# Mutating a minibinder against Aspergillus stress response regulator protein 1

The target, stress response regulator protein 1 from Aspergillus: MQLLFVENNLAVQKLCHRIGQKLGCEVVVIGSGTAALDHLAMAPTLPHIIFIKTSLPGLSGYELVRIIRTQPPFCNDPQLQSIPLIGLTASASGTNLSRERATGYNDFLRVPLRVSTVGETIGHWSHRQIMGPADVPAWQMKAWHRHHRGPRSRL

Our starting point, a 90-residue minibinder: MKKKLSKKELKKLEKEFKKFEERNPPPQEKRVELRKELYESYKKSKQSPESRKEFEKLLKKFQNFSKNYQPIFERRTRFRRKIERLKKKQ

Co-folded model of the target and the binder:
Amino acid sequence: MQLLFVENNLAVQKLCHRIGQKLGCEVVVIGSGTAALDHLAMAPTLPHIIFIKTSLPGLSGYELVRIIRTQPPFCNDPQLQSIPLIGLTASASGTNLSRERATGYNDFLRVPLRVSTVGETIGHWSHRQIMGPADVPAWQMKAWHRHHRGPRSRL
Amino acid sequence: MKKKLSKKELKKLEKEFKKFEERNPPPQEKRVELRKELYESYKKSKQSPESRKEFEKLLKKFQNFSKNYQPIFERRTRFRRKIERLKKKQ
Repeated sequence: MQLLFVENNLAVQKLCHRIGQKLGCEVVVIGSGTAALDHLAMAPTLPHIIFIKTSLPGLSGYELVRIIRTQPPFCNDPQLQSIPLIGLTASASGTNLSRERATGYNDFLRVPLRVSTVGETIGHWSHRQIMGPADVPAWQMKAWHRHHRGPRSRL
Repeated sequence: MKKKLSKKELKKLEKEFKKFEERNPPPQEKRVELRKELYESYKKSKQSPESRKEFEKLLKKFQNFSKNYQPIFERRTRFRRKIERLKKKQ
């Protein structure tokens, strides 16, 4: 299983690698939204799940997700569209990251990242990645709401 | 007994999925090549009518390629969904 993390902080990048190693996953870490787009366009294999820091400098996590969902060639690739996009949010953030037109995230995970919470997220979304491409149905929005009310709200 | 049957079902399904993938290898190289071309062309498409026309031609080619691959991708997705459901019961 391959994980992609889009994270600009070097210490957090090292943590992402350690988490993947402990989970037995292949990990790719990319430091910017623009570099992530280049990678997704050019990669010979696509990741199974993508974790995106929401507050990236330059091209923000929000803008990155919007581009992935709406712009060529990403929007035209059914396999890429089936990949779960998980937002990494700062704790206690008052920022509402969901907008009606930018609801391309499948879920959110509060920082700091932990092996257990990443592992649980992978377990949950591996099942949903099996859903067909271009099949981002209305029920995916319901799943997003369910996860926002679940264990993550207690952190 | 139930748990033992679920493990047997999981192993059988994993074996069937492996055979499906062997018969239906994903066209990864061609898809990556087209995706790269379309990405670069999209960035240039705003510069001139000629580059916009070139982008639209590539977009049509990529859409046709994706449509032909769609049924195989959907079947692969159904296999993975079944496997993950059985693993969750383990």

Let's look at the site. The binder's second helix lies against target residues Asp38 to Pro44 and Gln71 to Gln79, where nonpolar surface is flanked by the acids Asp38 and Asp77. Its third helix runs from target Pro72 toward His127 and Met131.

Every structure and change in binding here is a computer's estimate from a modelled interface, with nothing measured. All mutations are in the binder, and each variant is compared with the best design so far, the incumbent.

## Arg31Lys and Phe73Ala

Arg31, on the second helix, forms a salt bridge with target Asp77 and a hydrogen bond to Gln79. Phe73, on the third, rests against target Pro78 and Gln79. We shorten both.

Predicted affinity is essentially unchanged, so the starting design stays. The variant's pose is uncertain, leaving its contacts unknown.

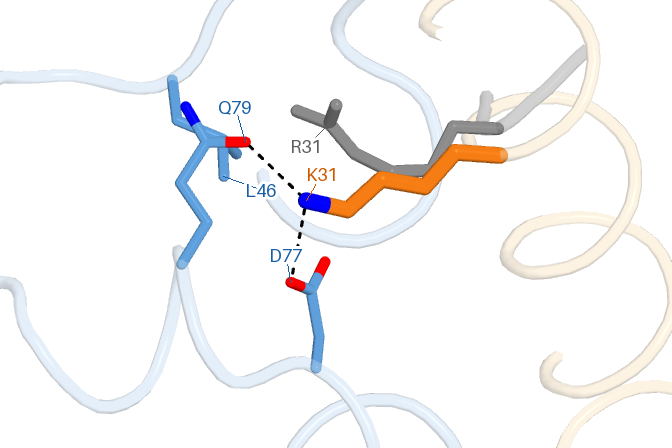
Arg31Lys near Asp77 and Gln79, with the old side chain gray, the new one orange and target residues blue. Here and below, any dashes link polar atoms that lie close in one sampled model; the text goes by what most predictions agree on, which may be fewer bonds.

## Tyr39Val and Arg80Phe

Tyr39, on the second helix, hydrogen-bonds to target Asp38 and nestles against Ala41, Pro73 and Phe74. Arg80, on the third, hydrogen-bonds to target Gln129.

The pair gives a predicted loss, with no reliable pose. Neither new side chain can hydrogen-bond, and valine probably fills too little of the ring's space.

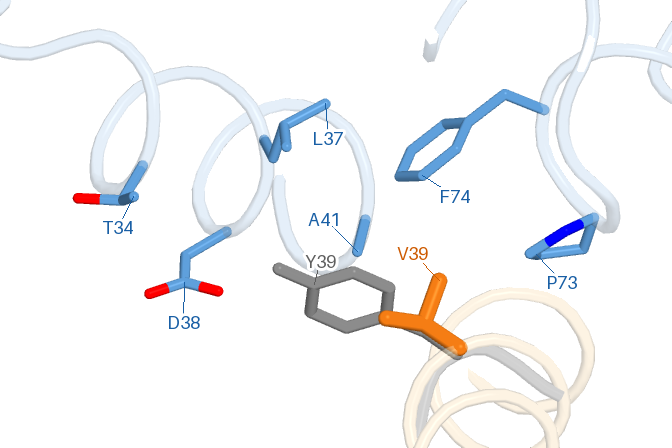
Tyr39Val beside target Asp38, Ala41, Pro73 and Phe74.

## Arg31Lys and Tyr39Trp

Now lysine replaces the arginine at target Asp77 and Gln79, while tryptophan replaces the tyrosine at target Asp38.

Predicted affinity is higher, and both mutations enter the incumbent. Lys31 keeps the salt bridge and hydrogen bond. Trp39 preserves the tyrosine's hydrogen bond and adds target Leu37, while binder Lys43 gains a salt bridge to target Asp38. The larger ring plausibly covers more nonpolar surface, though neither mutation is tested alone.

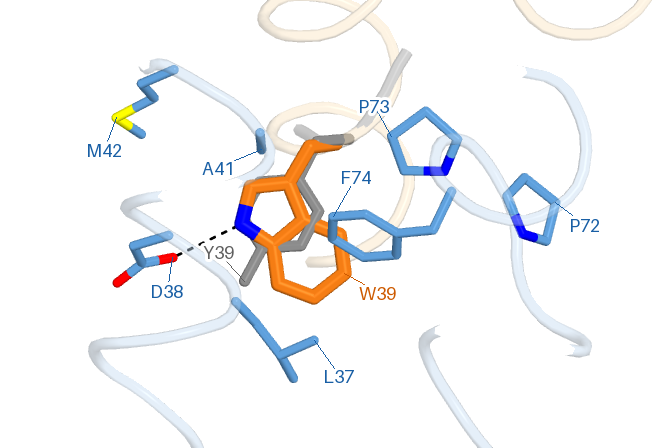
Tyr39Trp among target Leu37, Asp38, Ala41, Pro73 and Phe74.

## Arg80Phe and Arg81Ile

In this incumbent, Arg80 has no lasting partner, and its neighbor Arg81 leans on target Met131. Both become hydrophobic.

We get a predicted loss and an unresolved pose. Perhaps these positions are too exposed to reward greasy side chains.

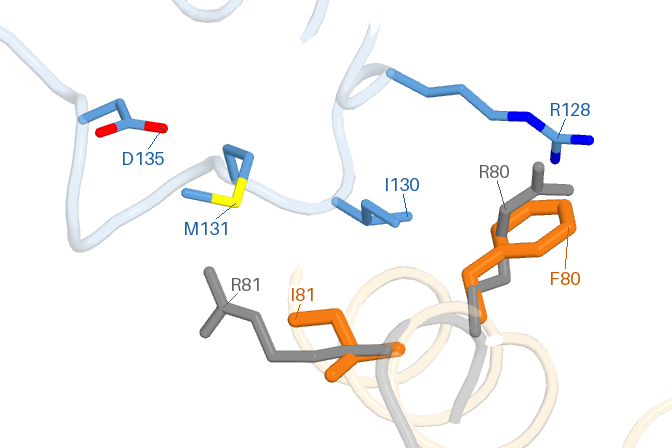
Arg81Ile and Arg80Phe near target Arg128, Ile130, Met131 and Asp135.

## Gln63Ile

Gln63, on the third helix, only grazes target Asn76.

With isoleucine there, predicted affinity falls and the pose is unclear. So faint a contact hardly explains this; a polar, helix-friendly residue may simply suit the position better.

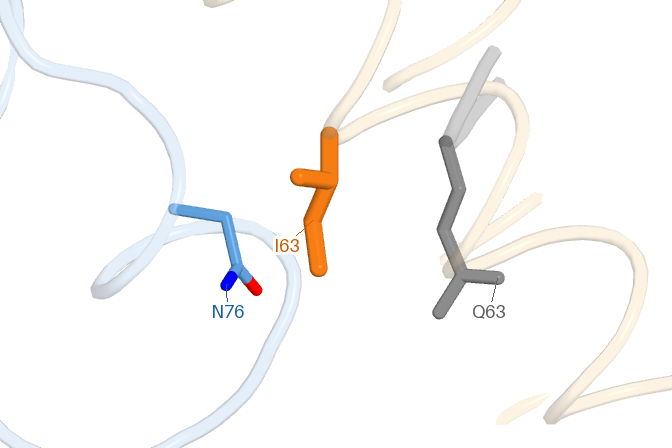
Gln63Ile beside target Asn76.

## Lys31Tyr and Val32Leu

Lys31 pairs with target Asp77 and hydrogen-bonds to Gln79; Val32 touches target Pro44.

The predicted loss is large, and no dependable pose emerges. Tyrosine cannot form the salt bridge, and leucine may crowd the proline.

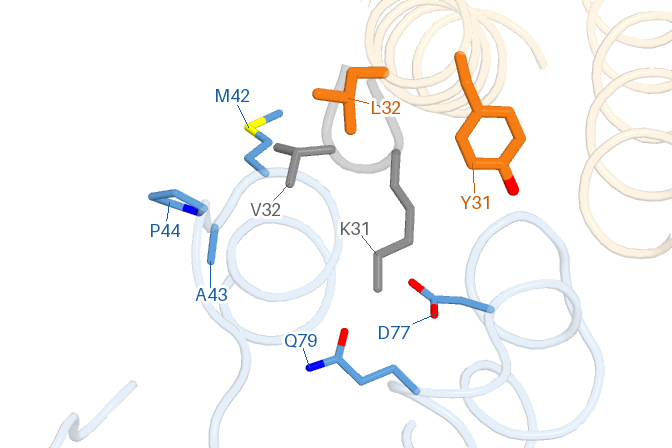
Lys31Tyr and Val32Leu near target Pro44, Asp77 and Gln79.

## Phe62Tyr and Arg81Ala

On the third helix, Phe62 sits against target Pro73 and Asn76, and Arg81 against target Met131.

Predicted affinity holds about level, and the incumbent stands. Tyr62 retains only target Asn76, while Ala81 has no regular partner. The lost contacts seem to matter little in this pose, unless the mutations offset each other.

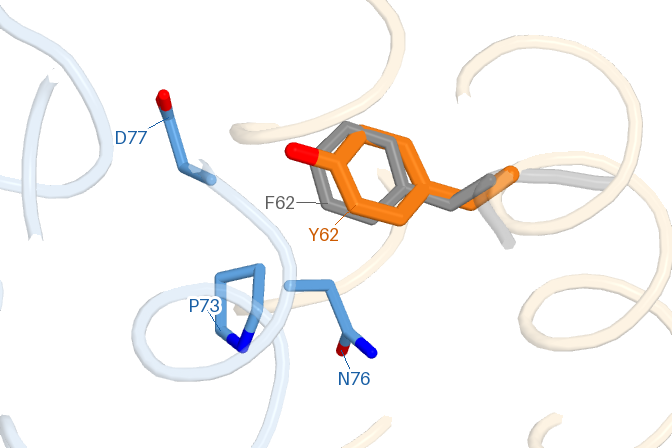
Phe62Tyr near target Pro73, Asn76 and Asp77.

## Arg35Trp and Tyr69Ile

Arg35, on the second helix, hydrogen-bonds to the target backbone at Leu40, Ala41 and Ala43 and forms a salt bridge with Asp77. Tyr69, on the third, touches target Pro78.

Predicted affinity is far lower, with no trustworthy pose. Tryptophan lacks arginine's charge and its fan of hydrogen-bond donors, a likely cause, although losing Tyr69 may contribute.

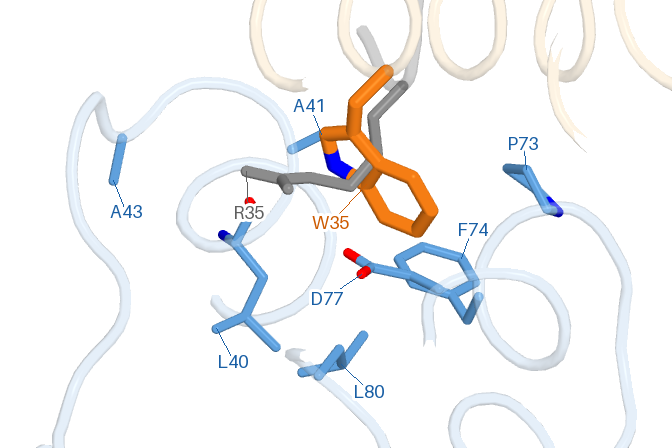
Arg35Trp among target Leu40, Ala41, Ala43 and Asp77.

## Phe55Ile and Glu84Asp

Phe55, early in the third helix, lies against target Pro72. Glu84, near that helix's far end, has no consistent contact.

This variant brings a predicted loss and a doubtful pose. Aromatic rings stack well on proline, which isoleucine cannot imitate, and aspartate tends to weaken helices; either could matter.

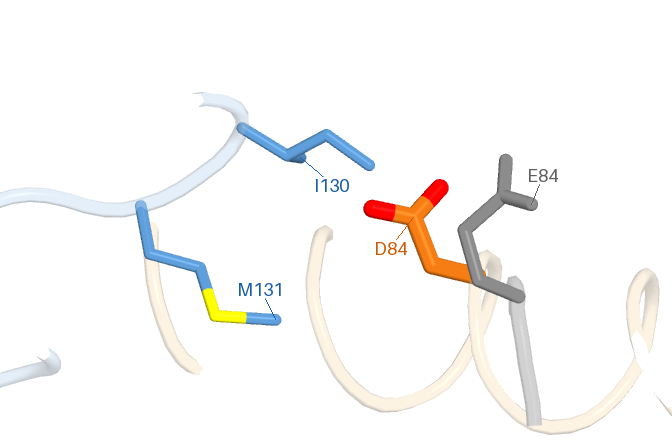
Glu84Asp near target Ile130 and Met131.

## Gln28Trp and Trp39Tyr

Gln28, on the second helix, hydrogen-bonds to the backbone of target Pro44. Trp39 spans target Leu37, Asp38, Ala41, Pro73 and Phe74.

A large predicted loss follows, and the binder cannot be placed reliably. Returning to tyrosine may surrender some packing, but the starting design tolerates it, so bulk at position 28 is also suspect.

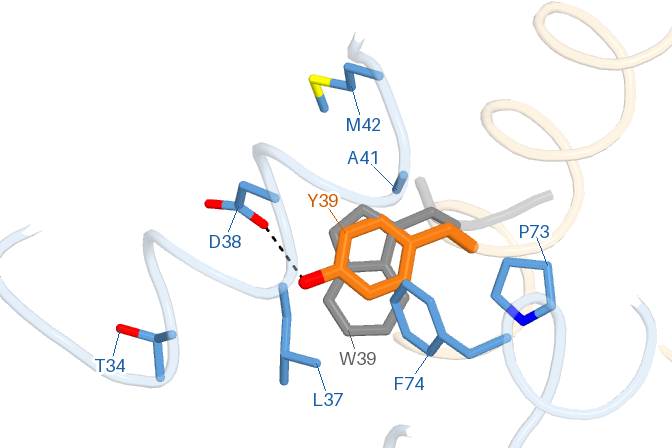
Trp39Tyr among target Leu37, Asp38, Ala41, Pro73 and Phe74.

## Gln28Ala and Lys31Arg

Here alanine replaces the glutamine bonded to target Pro44, and arginine returns in place of the lysine at target Asp77 and Gln79.

Predicted affinity is lower, and the pose is unsettled. Arginine can make the same salt bridge, so the missing glutamine is a reasonable, unproven explanation.

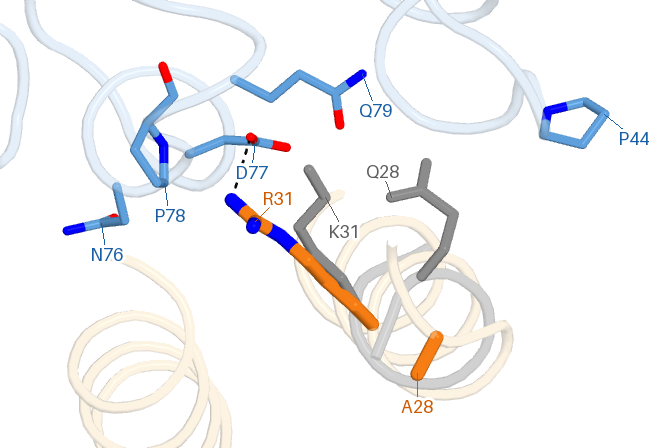
Lys31Arg and Gln28Ala near target Pro44, Asp77 and Gln79.

## Leu38Arg

Binder Leu38, on the second helix, presses against target Pro73.

This single mutation causes a large predicted loss, without a credible pose. A long, charged side chain probably fits poorly where compact leucine meets the nonpolar proline ring.

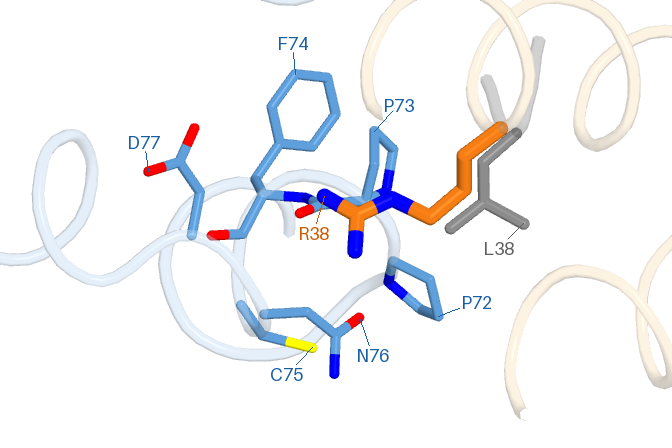
Leu38Arg near target Pro72, Pro73 and Phe74.

## Arg35Trp and Arg81Lys

Arg35 ties the target backbone around Ala41 to Asp77, and Arg81 touches target Met131.

Predicted affinity drops steeply, and the contacts cannot be read. Lysine is a mild substitution, and position 81 has already tolerated alanine in another pair. That points toward Arg35Trp, shared by two large predicted losses.

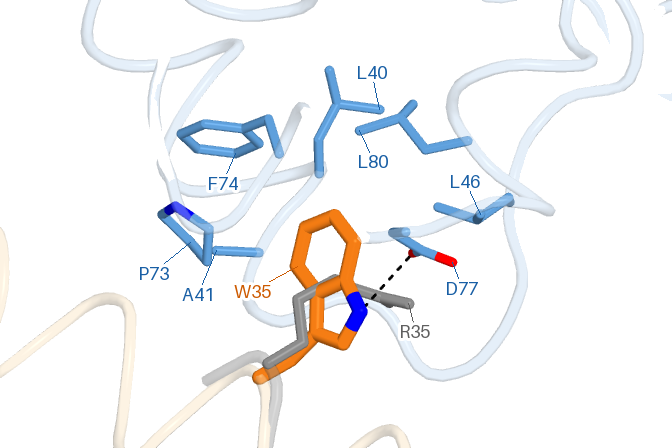
Arg35Trp near target Leu40, Ala41, Pro73 and Asp77.

## Leu38Tyr and Phe73Lys

Binder Leu38 meets target Pro73, while binder Phe73 meets target Pro78 and Gln79.

The result is much lower predicted affinity and an ambiguous pose. Tyrosine, like arginine, may be too big for position 38, though a new charge beside target Pro78 could also hurt.

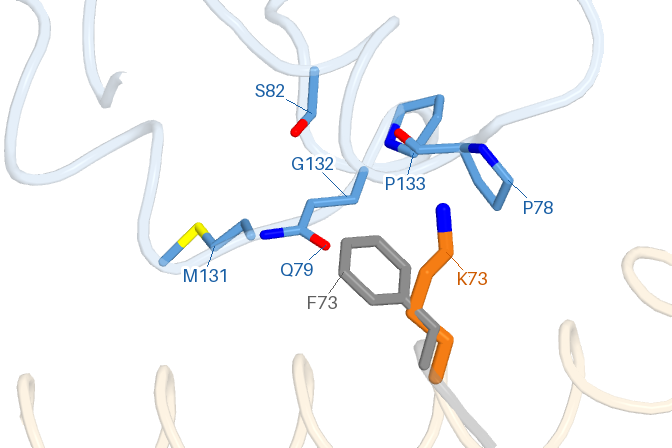
Phe73Lys near target Pro78, Gln79 and Ser82.

## Glu84Ala and Lys88Leu

Glu84 and Lys88 sit a turn apart near the third helix's end, neither in sustained contact with the target.

The predicted gain is large, and this variant becomes the incumbent. The pose shifts: Ala84 now meets target Met1 and His48, and Leu88 meets target Met1 and Ile122. Binder Arg80 also hydrogen-bonds to the backbone of target Leu46. Replacing both charges apparently lets the helix settle onto a largely nonpolar patch, but we cannot divide the credit.

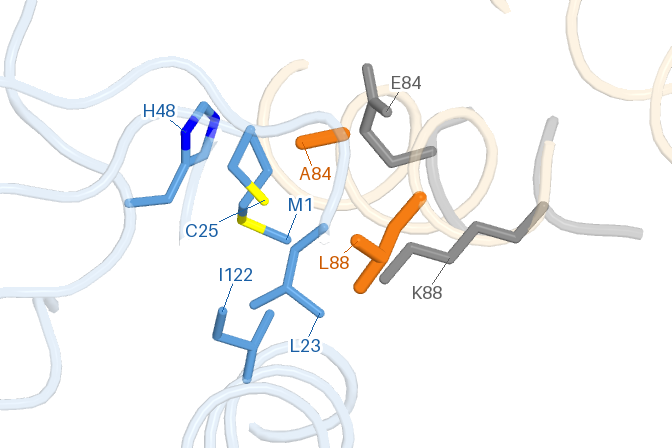
Lys88Leu and Glu84Ala near target Met1, Leu23, Cys25, His48 and Ile122.

## Arg85Tyr

In the shifted pose, Arg85, next to Ala84, lies against target Ser126 and His127.

Tyrosine gives a predicted gain and is carried forward. It keeps those partners and adds target Met1, Ile122 and Gly123, although binder Tyr42 loses its hold on target Gln71 and Pro72. A flat ring likely covers this patch better than a flexible, charged chain.

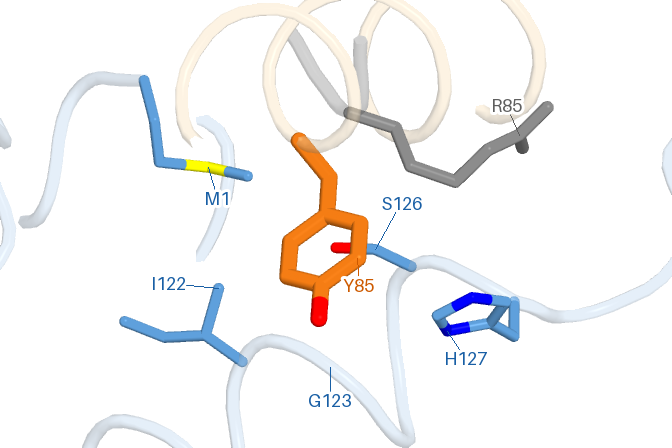
Arg85Tyr among target Met1, Ile122, Gly123, Ser126 and His127.

## Lys36Arg and Gln63Ile

Lys36, on the second helix, rests on target Met42, and Gln63 skims target Asn76.

Predicted affinity is lower, so the incumbent remains. Arg36 keeps its contact and adds a hydrogen bond to the backbone of target Met42, while Ile63 still only brushes Asn76. These contacts don't explain the decline, but Gln63Ile alone also gives a predicted loss, making it the likelier cause.

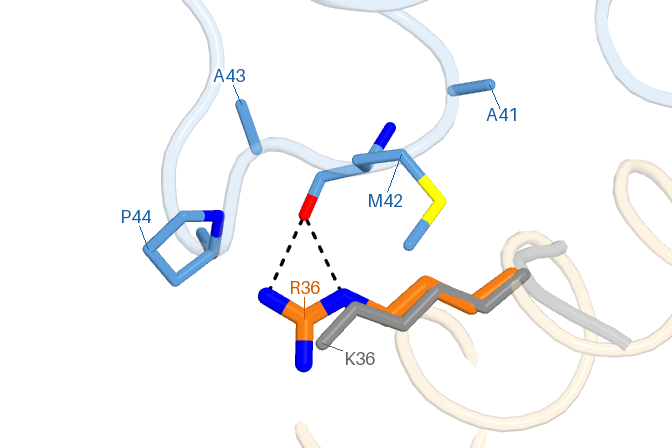
Lys36Arg near target Ala41, Met42, Ala43 and Pro44.

## What this target wants

The best design carries Arg31Lys, Tyr39Trp, Glu84Ala, Arg85Tyr and Lys88Leu. Its predicted affinity is far higher than at the start, and its interface is modelled with confidence.

Its sequence: MKKKLSKKELKKLEKEFKKFEERNPPPQEKKVELRKELWESYKKSKQSPESRKEFEKLLKKFQNFSKNYQPIFERRTRFRRKIAYLKLKQ

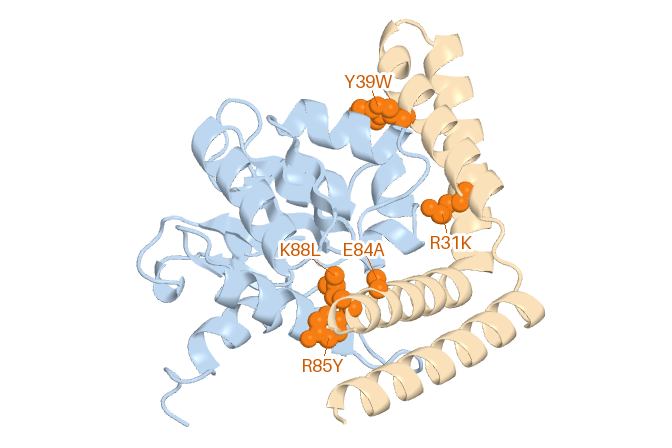
The whole final complex, with the target pale blue, the binder pale orange and side chains that differ from the start as orange spheres.

On the binder's second helix, the predictions favor Arg35 for the target's backbone around Ala41 and for Asp77, with a positive residue at 31 sharing that acid. They favor compact Leu38 against target Pro73, and a large, hydrogen-bonding aromatic at 39, reaching target Leu37, Asp38 and Phe74.

On the third helix, they favor an aromatic at 55 against target Pro72, then an uncharged face toward target Met1, His48 and Ile122: small Ala84, aromatic Tyr85 and aliphatic Leu88.

They disfavor arginine at 38 and isoleucine at 63, each tested alone. Paired mutations also argue, less directly, against aromatics at 31, 35 and 38, valine at 39, and replacing Gln28. Added hydrophobicity appears to help only where the target offers a matching surface.